The target was a tetratricopeptide repeat protein from Actinomycetes. Its site was a mostly helical surface, with aromatic and aliphatic side chains interspersed with charged ones. All structures and binding outcomes described here were predicted by computation, not measured.

Target sequence: MVLITFRGGGRGGEHGSNNPSKSIEHMCDTRRMADDRMADIFAAVRLGGGNPAAARQALEKLWDEIGEGGDPLHRCVIAHHLADLQGAAADALLWDRRALAAVFGPGIPLDEGLRSFLPSLYLNLADSHRRVGDFDTARMQLTIARGHLDVLAADAYGALIRSELERVESALARGSTEPLSS

Starting design, a 69-residue minibinder: FMEFATRLVNLIKKEFGGQDPFLDELLEKAEEQLKKPDTPEVRKEIRKLLHKAFNAIFFAPRGFWRKKK

Predicted complex (target, then binder):
């Protein structure tokens, strides 16, 4: 749904005023997505395709270097992928929680860009809860993920997410804690 | 804006180019838009395309990219 949002018009004079044409801050603005730290994250995630141990080490190093005050987008992506690289379900759950927490910190607005990450974030969180045997929590997280599906386009990515959501739901219905790999 | 968008396209092509037809199509469309005059409408389209690419890379289902080899 696209609404005409009234912004406070009438900004003061040039001195000390906000420029009305200034860009809106977005969690996923192009500068954040293209910076040098993000390039390091791209490379580490790509490395996970062939060398998961090296990818995990690289992402852990980046997580430590960025620290608690680091860019929320960087922290979210790093944690999200670290969860994928854990052997133990409890460790994967820890990192899935960290990924979601990174984007819900103080002063982070919930915009369409951030909302577009939520289906995957909640889906993975639901799956991690399922793997540790917490089926009630898993169902709650899956419901939240489903509530954000409207933000996704009817494209190949949206179809992949919807398909994976159904796979997790099916596993919950079976009472399965087994990984959904392949 | 246009500088950062170009940088992001090049980064994605370097790391993930040729790995997935959906992603490759998004990048091709973004490159087409980058050749156009810098207008708010072109910027909006580029943002949309690159955001979709970012999602497809980092928020794909678990194991998706490992299966692409």
């Amino acid at each position: 749904m696209v609404l005409i949002t009234f912004r406070g018009g009438g900004r003061g004079g040039e001195h000390g005023s906000n420029n009305p044409s200034k860009s809106i801050e977005h969690m996923c603005d192009t500068r954040r997505m293209a910076d040098d730290r993000m390039a390091d994250i791209f490379a580490a995630v790509r490395l996970g395709g062939g060398n998961p141990a090296a990818a995990r080490q690289a992402l852990e190093k980046l997580w430590d270097e960025i620290g608690e005050g680091g860019d929320p987008l960087h922290r979210c992506v790093i944690a999200h992928h670290l969860a994928d690289l854990q052997g133990a379900a409890a460790d994967a759950l820890l990192w899935d929680r960290r990924a979601l927490a990174a984007v819900f910190g103080p002063g982070i607005p919930l915009d369409e860009g951030l909302r577009s990450f939520l289906p995957s974030l909640y889906l993975n969180l639901a799956d991690s809860h399922r793997r540790v045997g917490d089926f009630d929590t898993a169902r709650m997280q899956l419901t939240i993920a489903r509530g954000h599906l409207d933000v996704l386009a009817a494209d190949a990515y949206g179809a992949l997410i919807r398909s994976e959501l159904e796979r997790v739901e099916s596993a919950l219905a079976r009472g399965s804690t087994e990984p959904l790999s392949s | 804006f246009m500088e950062f968008a170009t940088r992001l396209v090049n980064l994605i092509k370097k790391e993930f180019g040729g790995q997935d037809p959906f992603l490759d199509e998004l990048l091709e469309k973004a490159e087409e838009q980058l050749k156009k005059p810098d207008t708010p409408e072109v910027r909006k389209e580029i943002r949309k395309l690159l955001h979709k690419a970012f999602n497809a890379i980092f928020f794909a289902p678990r194991g998706f990219w490992r299966k692409k080899k």

At the start, binder helix 1 lay along the target from Thr30 to Phe42, while the end of helix 3 and the following loop set Phe54, Phe58 and Phe59 against a largely hydrophobic surface. Each trial was made on the running best, initially this design.

In trial 1, the F59V variant was predicted to lose affinity. Binder Phe59 had reached target Cys76, Val77, His80, Phe117, Ser120 and Leu121, and its backbone had hydrogen-bonded to Ser120 and Tyr157. Valine touched only target Tyr157 and Ile161, and the backbone bonds disappeared. The small branched side chain probably could neither fill the ring's pocket nor hold the loop in place. Phe59 was retained.

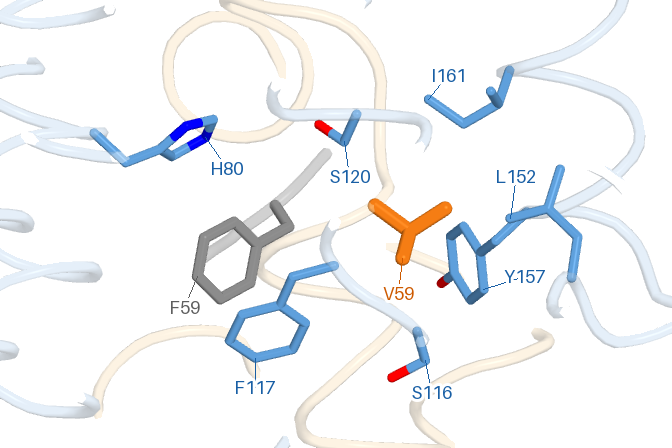
F59V, with the old side chain in gray, the new one in orange and target residues, including His80, Phe117, Ser120 and Tyr157, in blue. The close-ups each come from a single predicted structure, whose polar contacts are dashed; only those that persist from model to model count as bonds in the text.

In trial 2, L8I left the design an equally good binder in the prediction. In helix 1, isoleucine preserved leucine's contacts with target Met33 and Ala34 but exchanged Phe42 for Thr30. This patch appeared to accept either aliphatic shape, and the replacement was not carried forward.

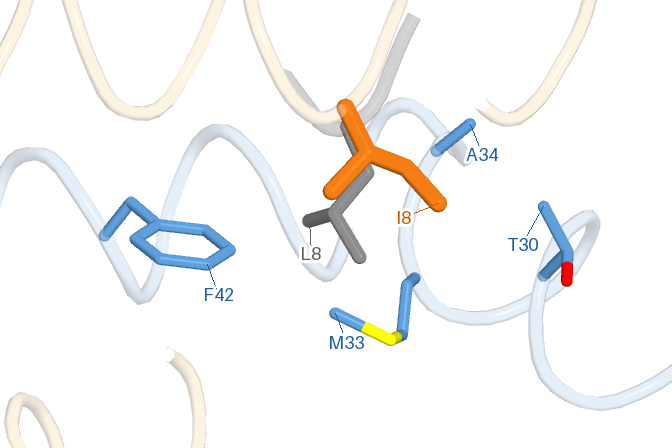
L8I beside target Thr30, Met33, Ala34 and Phe42.

Trial 3 combined L8I with F22I, and predicted binding fell behind the running best. Ile8 made the same contacts as before. In helix 2, binder Phe22 had covered target Asp155, Ala156 and Tyr157, whereas isoleucine reached only Tyr157. Despite some new contacts elsewhere, binder Lys52 lost its salt bridge to target Asp155, and the Phe59 backbone lost its bond to target Tyr157. Since L8I alone had been neutral, removal of the ring was the likelier cause. Neither replacement was kept.

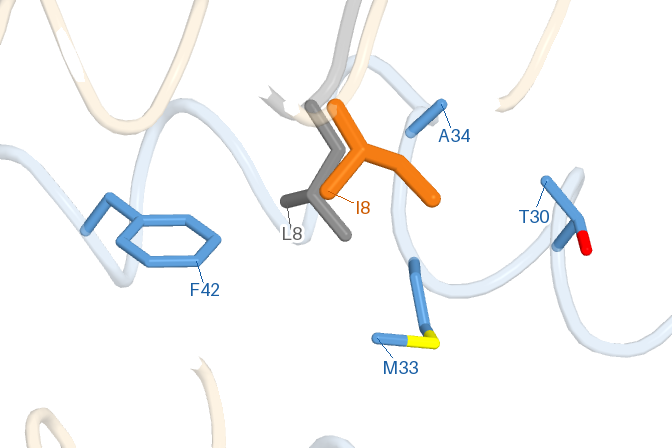
L8I as modelled in trial 3, with target Thr30, Met33, Ala34 and Phe42.

In trial 4, the K69G variant kept its predicted affinity. The binder's C-terminal lysine had only grazed target Arg46 and Gly49, and glycine remained in marginal contact with Gly49. The lysine side chain seemed to contribute little, and the running best was unchanged.

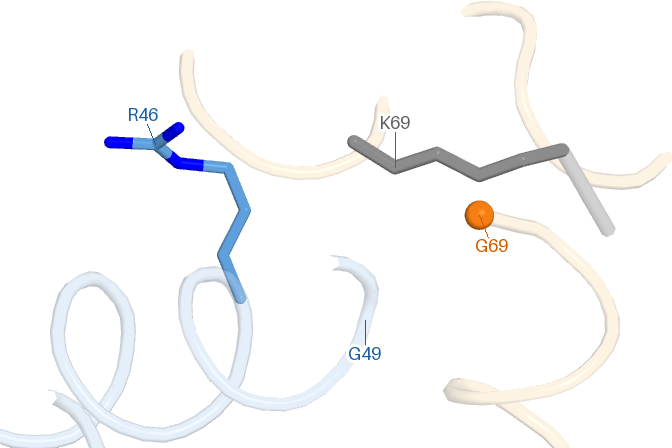
K69G near target Arg46 and Gly49.

In trial 5, Q19L and K69Q together made the design a stronger predicted binder. Binder Gln19, in the loop after helix 1, had lacked a stable partner, but leucine rested against target Arg46, whose side chain offers a hydrocarbon stretch as well as a charge. Binder Gln69 settled against target Gly49, and binder Glu15 gained contact with target Phe42. Added packing and removal of a positive charge near Arg46 may both have helped, although neither replacement was tested alone. Both were carried forward.

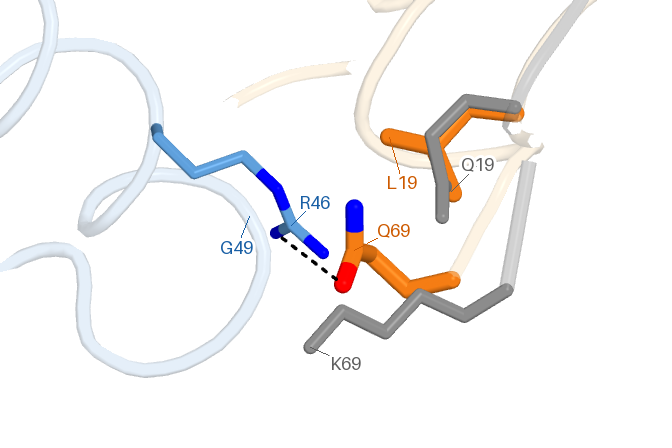
Q19L and K69Q with target Arg46 and Gly49.

Trial 6 introduced K52T, which was expected to bind far more weakly than the running best. Lys52, in binder helix 3, had formed a salt bridge with target Asp155, which the short, neutral threonine scarcely reached. Binder Leu19 also lost its contact with target Arg46, as did binder His51 with target Cys28. Loss of the charge pair, perhaps with a wider shift of the binder, plausibly explained the large drop. Lys52 stayed.

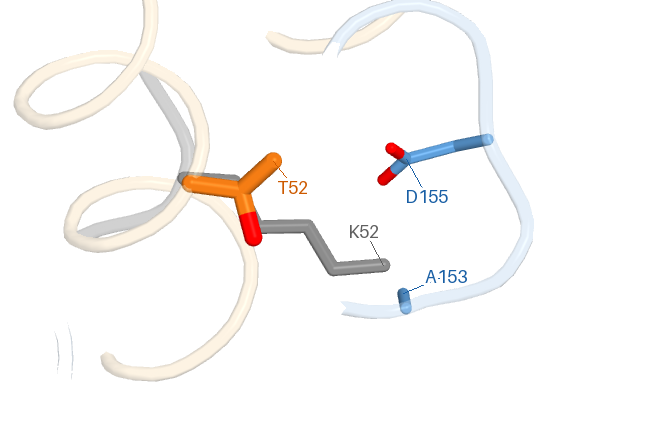
K52T beside target Ala153 and Asp155.

In trial 7, the I57V variant gained predicted affinity. Both side chains lay against target Phe42 from helix 3, so the contact survived removal of a methyl group. Elsewhere, binder Arg62 gained contact with target Ala83 and lost a salt bridge to Asp127. The smaller residue may have fitted more easily, but the contacts did not clearly explain the gain. Val57 entered the running best.

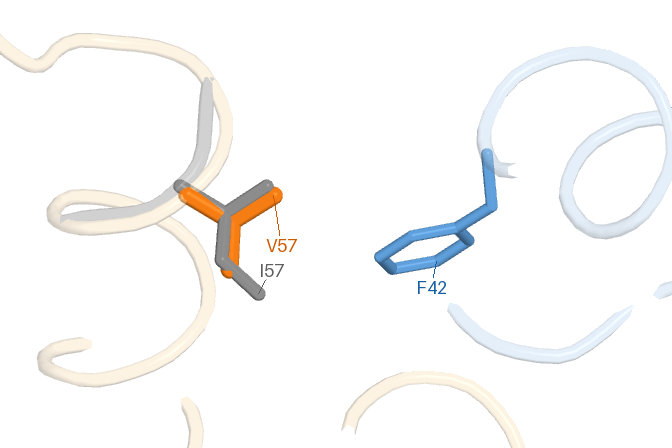
I57V against target Phe42.

In trial 8, N55V yielded a stronger binder in the prediction. Asn55, in binder helix 3, had hydrogen-bonded to target Ser116 while touching Phe117 and Tyr157. Valine gave up the polar bonds and kept the aromatic neighbours, and binder His51 gained hydrogen bonds to target Ser116 and the backbone of Gly113. A nonpolar side chain probably suited the rings better, with histidine satisfying the serine instead. The replacement was kept.

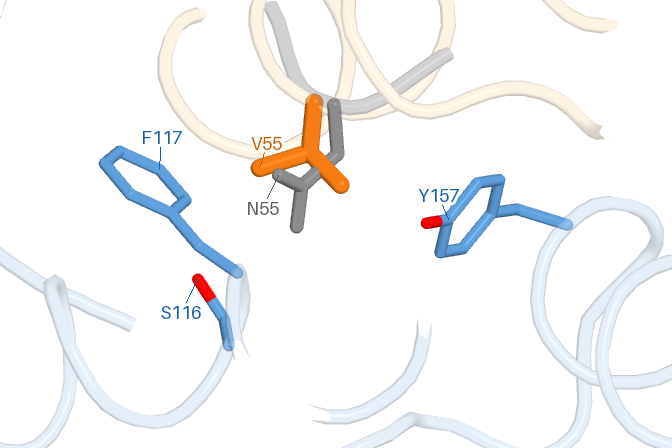
N55V among target Ser116, Phe117 and Tyr157.

Trial 9 tested L11W, which came out behind the running best in computed binding. Leu11, in binder helix 1, had contacted target Ala39 and Phe42, and tryptophan touched these along with Ala34 and Asp35. However, binder His51 lost its bond to the target Gly113 backbone and its contact with Phe117. The bulky ring may have shifted the binder enough to cost more in helix 3 than it added locally. Leu11 was retained.

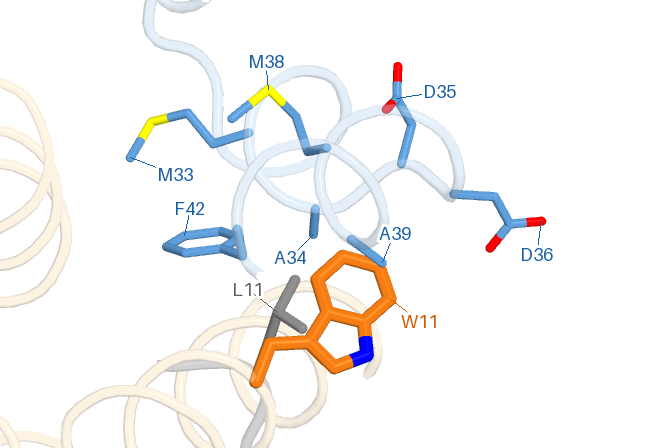
L11W with nearby target residues, including Ala34, Asp35, Ala39 and Phe42.

In trial 10, the V9L variant was predicted to keep its affinity. Neither residue at this helix 1 position made lasting contact with the target, consistent with a conservative change outside the interface. It was not adopted.

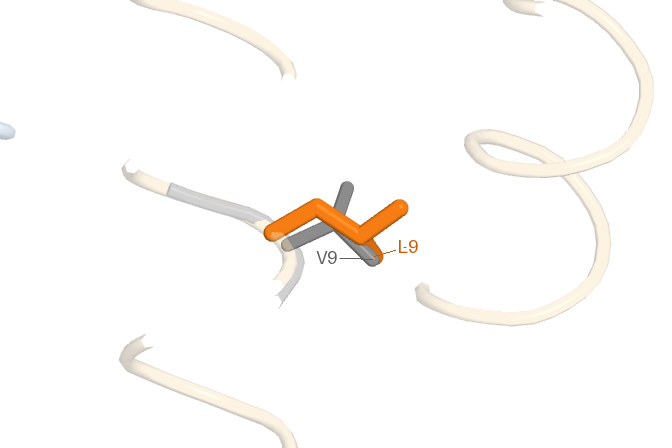
V9L, with no target residue close enough to be drawn.

In trial 11, L49M left modelled binding about as strong as before. This helix 3 position did not engage the target steadily with either side chain. A hydrogen bond appeared between binder Gln69 and the backbone of target Gly49 without evident benefit, and Leu49 stayed.

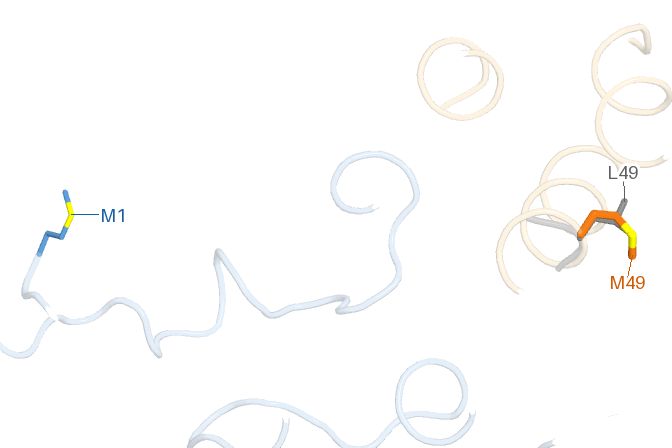
L49M with target Met1.

Trial 12 introduced F1Q, and predicted binding moved ahead of the running best. The binder's N-terminal phenylalanine had leaned on target Thr30, which glutamine only brushed, and binder Lys67 lost contact with target Ser182. These losses did not account for the improvement, although a polar residue may have been better suited to a chain end. Gln1 was carried forward.

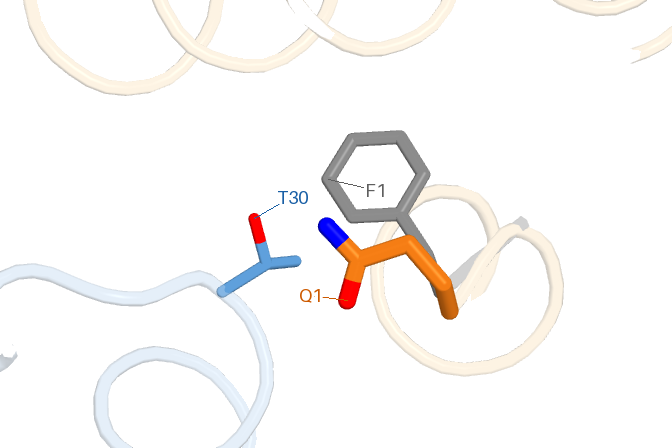
F1Q near target Thr30.

In trial 13, the E15Y variant retained its computed affinity. Like glutamate, tyrosine at this helix 1 position lay against target Phe42, Ala43 and Arg46, with its backbone hydrogen-bonded to Arg46. Elsewhere, binder Arg62 regained its salt bridge to target Asp127, while binder Leu19 parted from target Arg46 and binder Phe54 and Val57 from target Phe42. Either the negative charge mattered little or these changes offset one another. Glu15 remained.

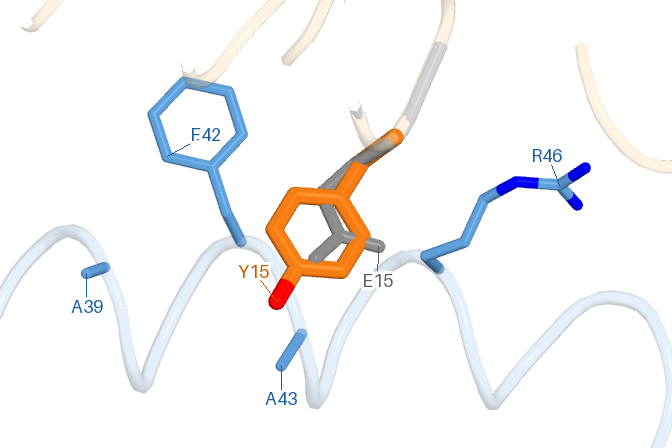
E15Y beside target Ala39, Phe42, Ala43 and Arg46.

In trial 14, R7S was predicted to give an equally good binder. Arg7, in binder helix 1, had touched target Ala34, hydrogen-bonded to its backbone and formed a salt bridge with Asp36. Serine kept only a glancing contact with Ala34. The lost interactions apparently had little net value, as is common where water competes for polar groups. The running best kept Arg7.

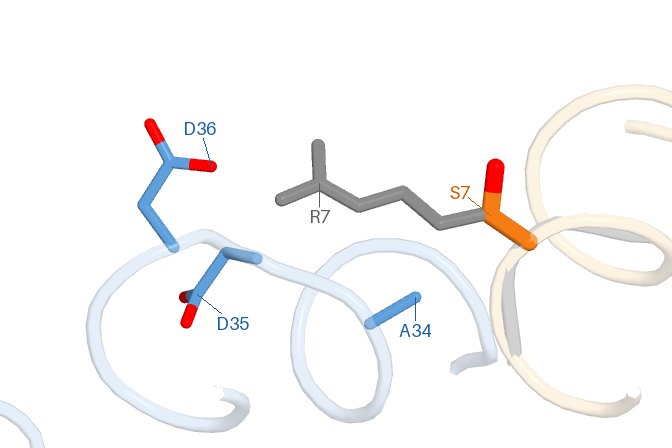
R7S near target Ala34, Asp35 and Asp36.

Trial 15 tested F4E, which came out level with the running best in predicted binding. From helix 1, both side chains contacted target Thr30 and Arg31, and glutamate formed no salt bridge with the arginine. This polar patch did not seem to need an aromatic partner. The replacement was not adopted.

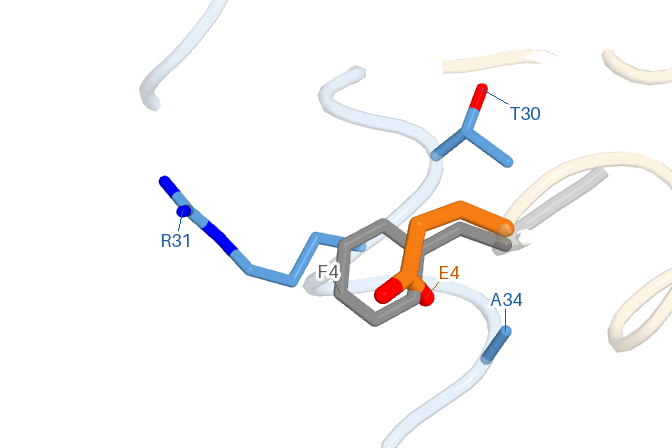
F4E beside target Thr30, Arg31 and Ala34.

The best design overall came from trial 12 and carried F1Q, Q19L, N55V, I57V and K69Q. It was predicted to bind far better than the start, and its interface was modelled with confidence.

Final sequence: QMEFATRLVNLIKKEFGGLDPFLDELLEKAEEQLKKPDTPEVRKEIRKLLHKAFVAVFFAPRGFWRKKQ

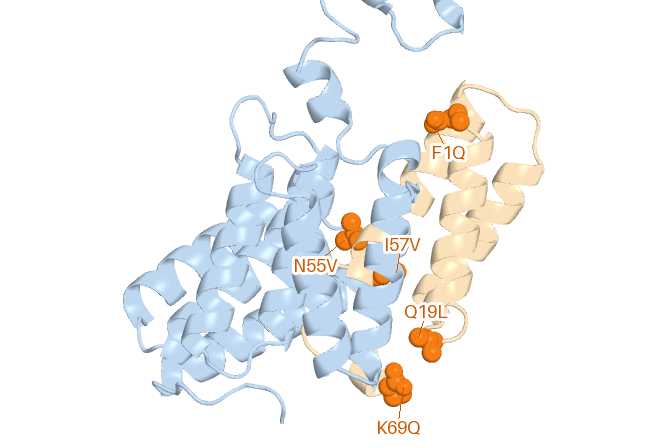
The whole final complex, with the target in pale blue, the binder in pale orange and the side chains that differ from the start as orange spheres.

Overall, the predictions favored a binder with an aromatic centre of Phe54, Phe58 and Phe59, facing the target surface around Met38, Phe42, Val77 and Phe117, although only Phe59 was probed by replacement. Near target Asp155 and Tyr157, they favored a ring at binder position 22 and lysine over threonine at 52, though the Lys52 salt bridge was not among the final model's main contacts. Compact nonpolar side chains suited the surrounding binder positions: valine at 55 and 57, leucine at 11, and leucine or isoleucine at 8. Leu19 and Gln69 were favored as a pair, and glutamine was preferred to phenylalanine at position 1, whereas positions 4, 7, 9, 15 and 49 tolerated the replacements tried. The predictions argued against shrinking the binder's rings at 22 and 59, placing a short neutral residue at 52, or putting a bulky ring at 11.